# Shaping a minibinder against a FadR family regulator

The starting design is a 72-residue minibinder that lays its second and fourth helices against a FadR family transcriptional regulator from Bacillota.

Target sequence: MAFWSVRRMVSFEKLDSASLIDSIRGALLGKILSGELRPGDRLPAERDMAAQLGVSRSSLHHAVLQLETQGFLEIEPRRGTVVADYRKHPTPSSLSALVGYGSLEIDEPLFHDFMDARIWLETGSARRACRSIYESTFDEMSSIASRIAPGAEDLPGMIYRYHYLLTQASGNSLFSMMFRAFEPVLTTLITAYYTRPDADIAAEAALHRELLDHIRARDEDAAADCAERLLRIGMDALGMKYRK

Starting binder: SDEEFLDIIRRAKNAENPGELMNAFYSFFFVLRSGSDDDDDDDAASRRSPYMRRFFSVLFDSVDRLEEEERQ

Binder helix 2 sets Met22, Phe25, Tyr26, Phe29 and Phe30 against a largely nonpolar target surface that includes Leu95, Leu98, Met178 and Phe182. Helix 4 covers the target's Trp120 and forms salt bridges with its Arg128. All structures and binding changes here are computed, not measured.

Each design is compared with the parent sequence, the best one so far. Substituted residues are the binder's, and the partners they touch are the target's.

## The two contacting helices

What follows from Arg53 to Phe, at a helix 4 position that only grazes the target's Trp120?

Result: Predicted binding is reduced, and the binder cannot be placed reliably. So slight an original contact does not explain the loss.

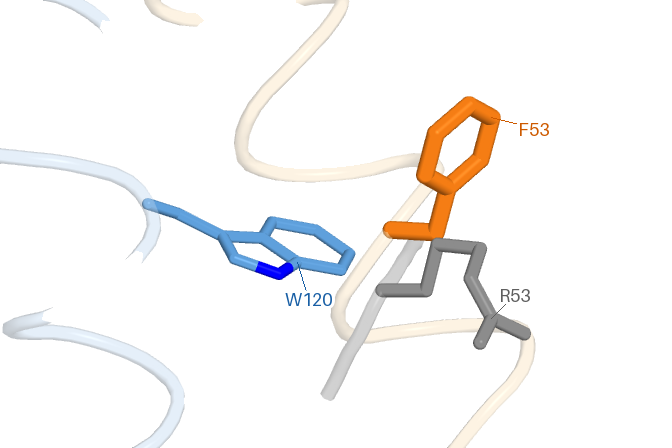
Arg53 to Phe near target Trp120, with the old side chain in gray, the new one in orange and target residues in blue. Here and below, any dashes link polar atoms that lie close in one sampled model; a bond that most other predictions lack is treated as absent in the text.

Phe30 in helix 2 nestles among the target's Tyr86, Pro90, Ser94, Leu95 and Leu98. In helix 4, Val63 skims Leu174 and Phe175, while Glu67 bonds with Arg128 and Asn172. How does a design with Phe30 to Asn, Val63 to Ser and Glu67 to Asp fare?

Result: The predicted effect is strongly negative, with no dependable binding arrangement. Lost ring packing or a shorter acid could each contribute.

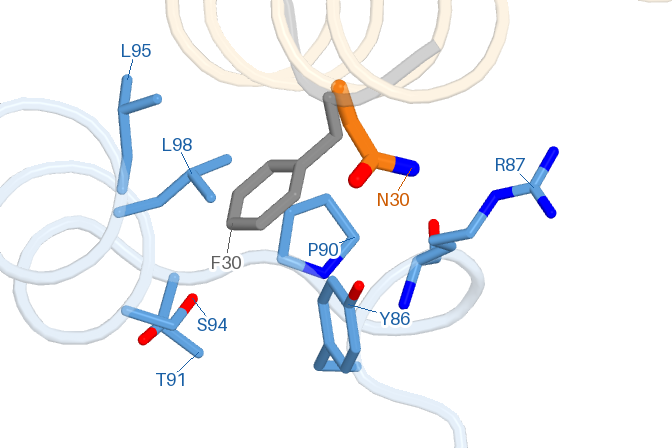
Phe30 to Asn, overlaid on the earlier pose, among target Tyr86, Pro90, Ser94, Leu95 and Leu98.

What about Phe25 to Asn alone, where the helix 2 ring meets the target's Leu95, Met178 and Phe182?

Result: This is predicted to be very damaging, and the binder's position becomes uncertain. A small polar amide is probably a poor substitute for a ring against these oily side chains.

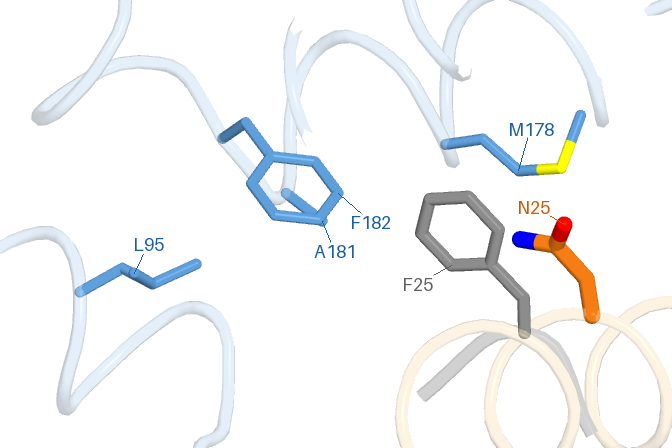
Phe25 to Asn beside target Leu95, Met178, Ala181 and Phe182.

Arg33, further along helix 2, lies against the target's Leu98 and Leu110. What does Arg33 to Ile do?

Result: Predicted binding is improved, and this design becomes the parent sequence. Ile33 keeps both leucine contacts and reaches Phe114, which binder Phe29 lets go. A compact hydrocarbon likely suits this patch better than a charge with no partner.

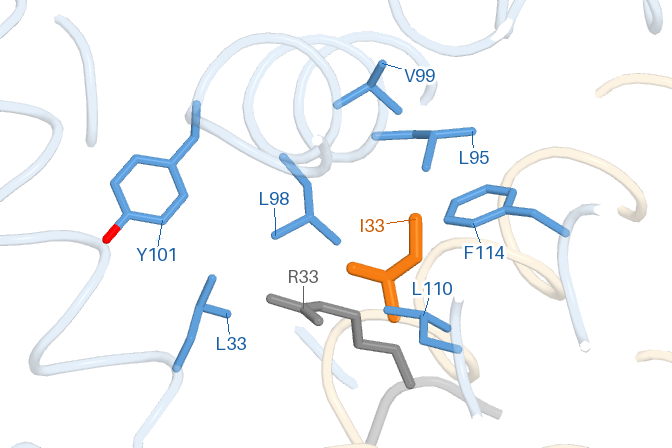
Arg33 to Ile among target Leu95, Leu98, Val99, Leu110 and Phe114.

In helix 2, Met22 touches the target's Leu174, Met177 and Met178, Phe25 touches Met178 and Phe182, and Tyr26 touches Pro92 and Leu95. What happens with Met22 to Asn, Phe25 to Val and Tyr26 to Val?

Result: Predicted binding is greatly reduced. The binder shifts, with Asn22 keeping only Leu174, Val25 moving to Leu174 and Met177, and Val26 to Pro90. The smaller side chains probably cannot fill the original space.

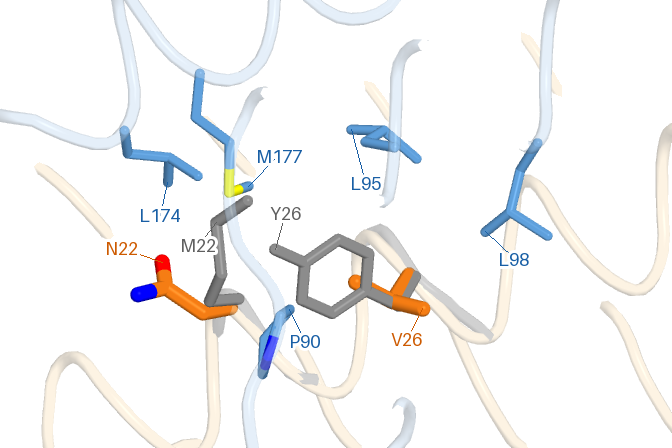
Tyr26 to Val and Met22 to Asn, with the old binder overlaid on the new pose, near target Pro90, Leu95, Leu174 and Met177.

Phe30 occupies its pocket by the target's Ser94 and Leu95, loop residue Ser36 brushes Leu110, and Phe56 in helix 4 rests on Ala117 and Trp120. How do Phe30 to His, Ser36 to Tyr and Phe56 to Leu work together?

Result: The combination is predicted to be advantageous, and all three are carried forward. His30 retains much of the packing and adds hydrogen bonds to Ser94 and the Leu95 backbone. Leu56 keeps the same partners, and Tyr36 makes only glancing contact. A ring that can also hydrogen-bond is a plausible source of the gain, though it is not tested alone.

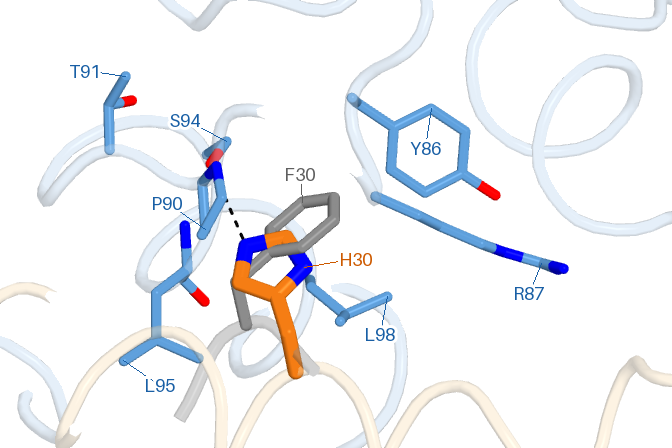
Phe30 to His among target Tyr86, Pro90, Ser94, Leu95 and Leu98.

Now consider Phe25 to Val, His30 to Phe and Val63 to Ile. With Phe25 on the target's Met178 and Phe182, His30 bonded to Ser94 and Leu95, and Val63 skimming Leu174 and Phe175, what would you expect?

Result: The predicted effect is strongly negative, and the binder shifts. Val25 only grazes Ala181, Phe30 packs without the hydrogen bonds, and Ile63 meets Leu174. Since Phe30 served in earlier parents, the shrinkage at 25 is the likelier main cause.

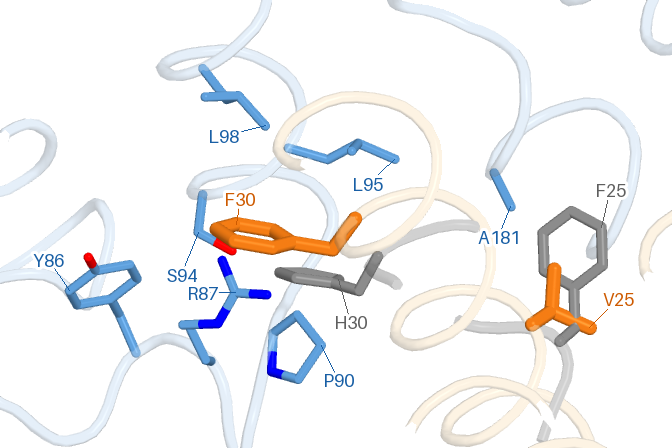
His30 to Phe and Phe25 to Val near target Ser94, Leu95, Leu98 and Ala181.

## The connecting loop and its flanking helices

Loop residue Asp40 has no lasting contact with the target. Does Asp40 to Lys matter?

Result: The charge reversal is predicted to be tolerated, with no real gain, so the parent stays. Lys40 finds no steady partner either.

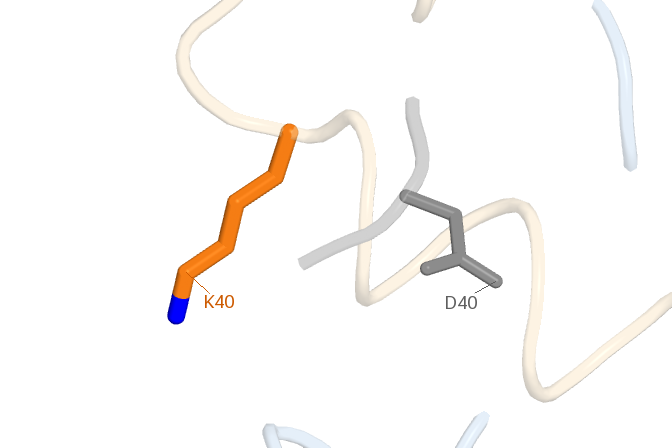
Asp40 to Lys, with the old binder overlaid on the new pose and no target residue close enough to draw.

Ile33 now touches the target's Leu98 and Val99, Met52 in helix 4 lies on Asp113, and Val63 skims the Phe175 region. What comes of Ile33 to Phe, Met52 to Arg and Val63 to Met?

Result: Predicted binding is sharply reduced, and no trustworthy placement emerges. All three side chains grow, so crowding is possible, but none can be singled out.

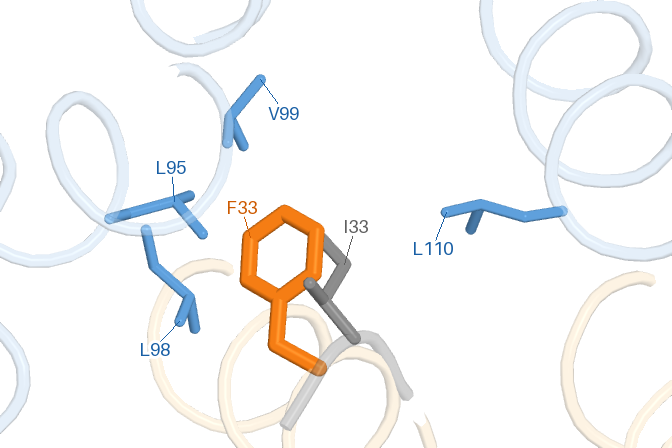
Ile33 to Phe, overlaid on the earlier pose, near target Leu95, Leu98, Val99 and Leu110.

Phe29 in helix 2 sits against the target's Leu95, Ala117 and Phe182, while loop residues Tyr36 and Arg47 brush Pro109. What is the effect of Phe29 to Tyr, Tyr36 to Phe and Arg47 to Tyr?

Result: The set is predicted to be very damaging, leaving the docking uncertain. One possibility is that the Tyr29 hydroxyl lacks room or a partner in this nonpolar spot.

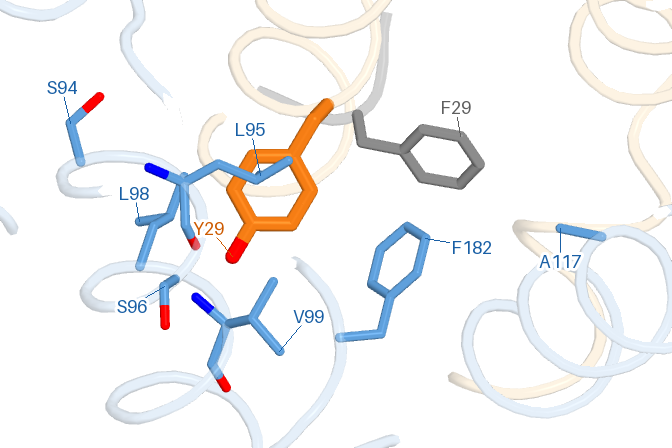
Phe29 to Tyr, overlaid on the earlier pose, near target Leu95, Leu98, Ala117 and Phe182.

Along helix 4, Met52 touches the target's Asp113, Arg53 grazes Asp116, and Phe60 contacts Trp120, Leu121 and Phe175. How does a design with Met52 to Leu, Arg53 to His and Phe60 to Asp compare?

Result: Predicted binding is improved, and all three enter the parent sequence. Leu52 stays on Asp113, His53 hydrogen-bonds to Asp116, and Asp60 hydrogen-bonds to Trp120. Tryptophan's ring NH can donate to a carboxylate, so the new bonds may outweigh the lost packing, although the credit cannot be divided.

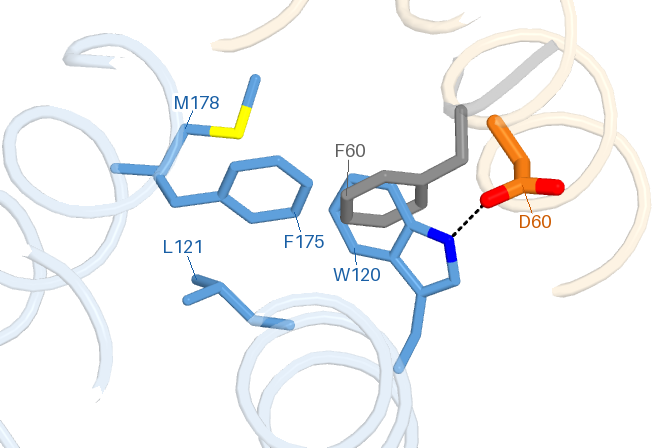
Phe60 to Asp beside target Trp120, Leu121, Phe175 and Met178.

What about Asp38 to His, at another loop position with no regular target partner?

Result: Predicted binding is essentially unchanged, and the substitution is not kept. His38 also makes no lasting contact.

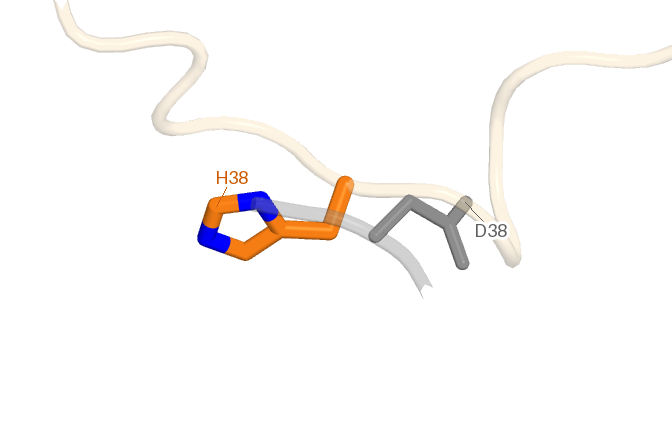
Asp38 to His, with no target residue close enough to draw.

## Helix faces and their edges

In helix 2, Ser27 grazes the target's Pro90 and Leu32 rests on Leu110, while Leu59 in helix 4 touches Trp120. What do Ser27 to Met, Leu32 to Phe and Leu59 to Ile bring?

Result: The predicted effect is negative. Met27 settles onto Pro90, Phe32 adds Asp113 and Ile59 adds Met178, but binder Arg48 loses Pro109, His112 and its salt bridge with Asp113. The bulkier Phe32 may displace it, at a cost the extra packing does not repay.

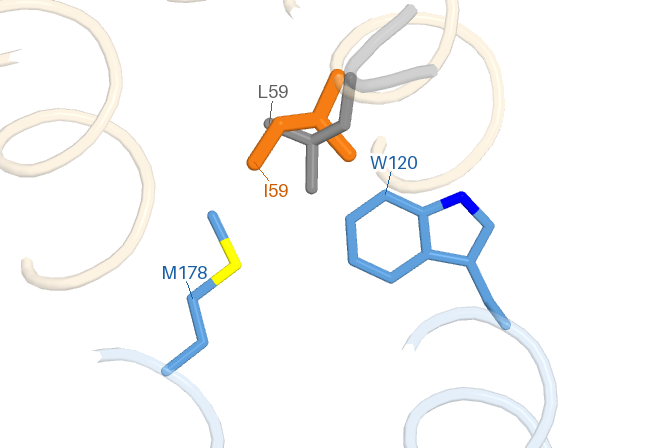
Leu59 to Ile beside target Trp120 and Met178.

The backbone of loop residue Ser49 hydrogen-bonds to the target's Asp113, Leu56 lies on Ala117 and Trp120, and Asp60 bonds to Trp120. What follows from Ser49 to Lys, Leu56 to Asp and Asp60 to Met?

Result: Predicted binding is greatly reduced, with no reliable model of the complex. Asp56 would put a charge on a nonpolar surface, and Met60 would give up the carboxylate's hydrogen bond. Either may contribute.

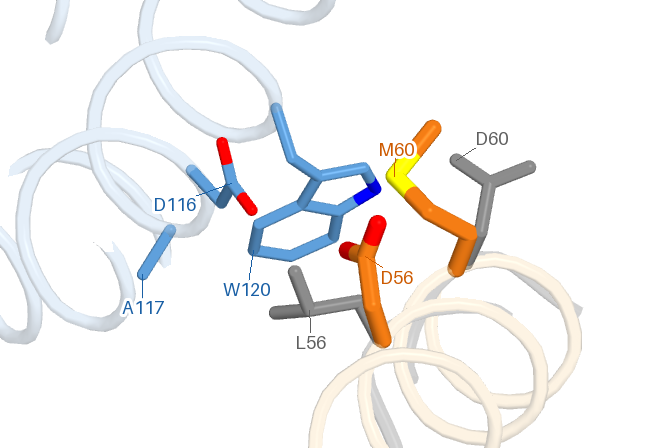
Leu56 to Asp and Asp60 to Met, overlaid on the earlier pose, near target Asp116, Ala117 and Trp120.

Met22 covers the target's Leu174, Met177 and Met178, Leu32 touches Leu110, and Asp40 has no steady partner. How do Met22 to Asn, Leu32 to Tyr and Asp40 to Lys fare?

Result: They are predicted to be very damaging, and the binder's placement is doubtful. Lys40 alone made little difference earlier, which points toward lost nonpolar contact at 22, added bulk at 32, or both.

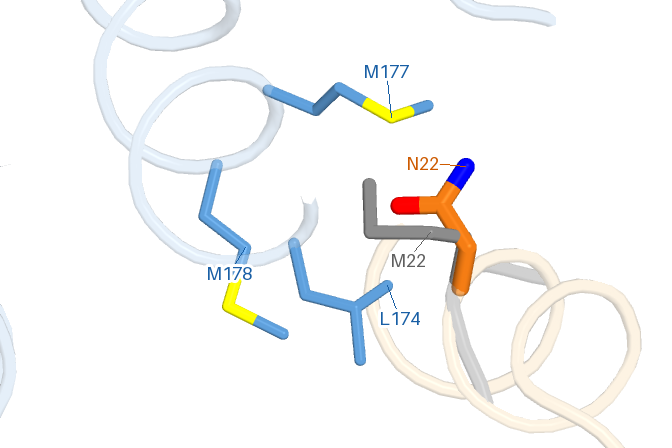
Met22 to Asn, overlaid on the earlier pose, beside target Leu174, Met177 and Met178.

Met22 and Phe25 share the target's Met178, and Ser27 brushes Pro90. What happens with Met22 to Asn, Phe25 to Val and Ser27 to Ala?

Result: The predicted effect is strongly negative, and no convincing arrangement is found. Shrinking both large side chains probably leaves the patch around Met178 poorly covered.

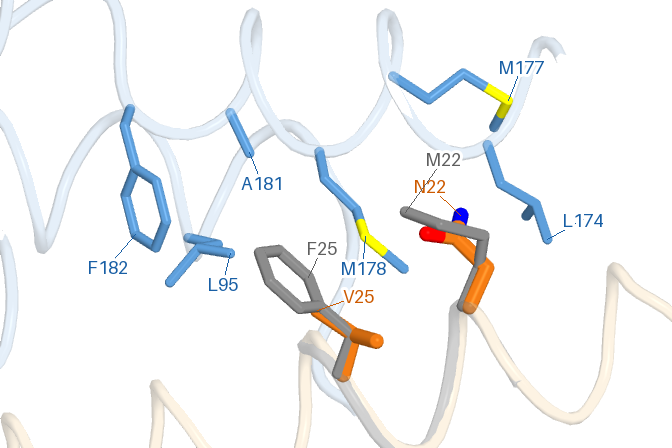
Phe25 to Val and Met22 to Asn, overlaid on the earlier pose, near target Leu174, Met177, Met178 and Phe182.

Leu32 touches the target's Leu110, with Asp113 nearby. What does Leu32 to Arg do alone?

Result: Predicted binding is severely reduced, and the binder cannot be positioned with any certainty. Despite the nearby acid, the site seems to prefer a modest aliphatic side chain, consistent with the Phe32 and Tyr32 designs.

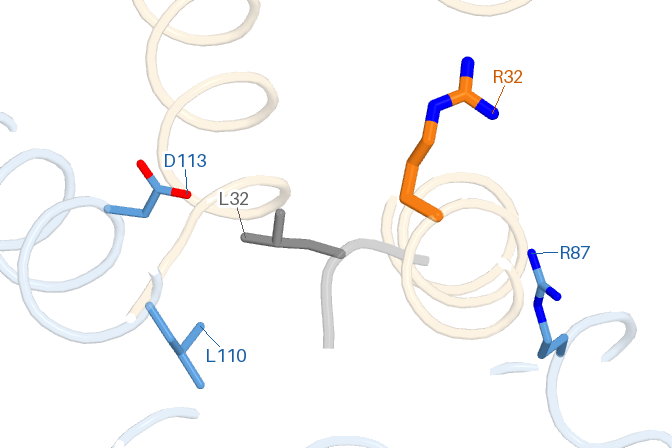
Leu32 to Arg, overlaid on the earlier pose, near target Arg87, Leu110 and Asp113.

Loop residue Asp37 rests against the target's Ser34. What is the effect of Asp37 to Ile?

Result: It is predicted to be tolerated, without a clear gain, and the parent stays. Ile37 reaches the target's Leu33 and Tyr101, but binder Ser49 loses its backbone bond to Asp113, so the changes may cancel.

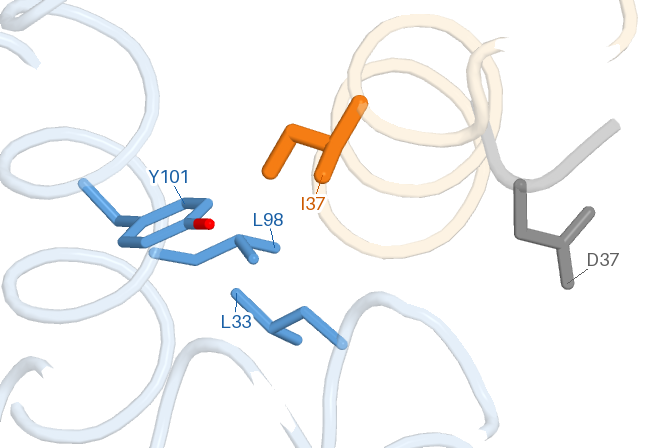
Asp37 to Ile, with the old binder overlaid on the new pose, near target Leu33, Leu98 and Tyr101.

## What this target wants

The best design carries His30, Ile33, Tyr36, Leu52, His53, Leu56 and Asp60. Its predicted binding is far better than that of the start, and its interface is modelled with confidence.

Final binder: SDEEFLDIIRRAKNAENPGELMNAFYSFFHVLISGYDDDDDDDAASRRSPYLHRFLSVLDDSVDRLEEEERQ

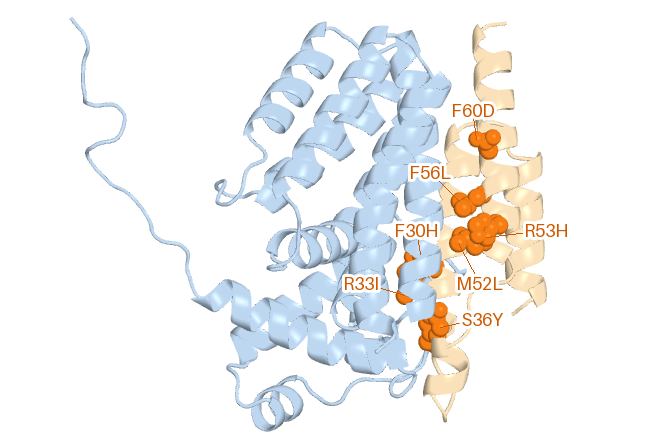
The final complex, with the target in pale blue, the binder in pale orange and side chains that differ from the start as orange spheres.

On binder helix 2, the predictions favor large nonpolar side chains against the target's Leu174, Met178 and Phe182, supplied by Met22, Phe25 and Phe29. The clearest evidence is for Phe25. They also favor Leu32 and Ile33, each supported by a single substitution, against the target's Leu110, Leu98 and Val99. At 30, histidine offers both packing and hydrogen bonds to the target's Ser94 and Leu95.

On helix 4, the favored design keeps nonpolar Leu56 on the target's Trp120, with His53 bonding to Asp116 and Asp60 to Trp120, although these arrived in groups. It retains the salt bridges from binder Arg48 to target Asp113, and from binder Asp64 and Glu67 to target Arg128.

The predictions argue against small or polar residues at 25, arginine at 32 and phenylalanine at 53. Combined substitutions also caution against shrinking 22, placing rings at 32 or 33, adding a hydroxyl at 29 or putting a charge at 56. The changes tried at loop positions 37, 38 and 40 offer no predicted gain.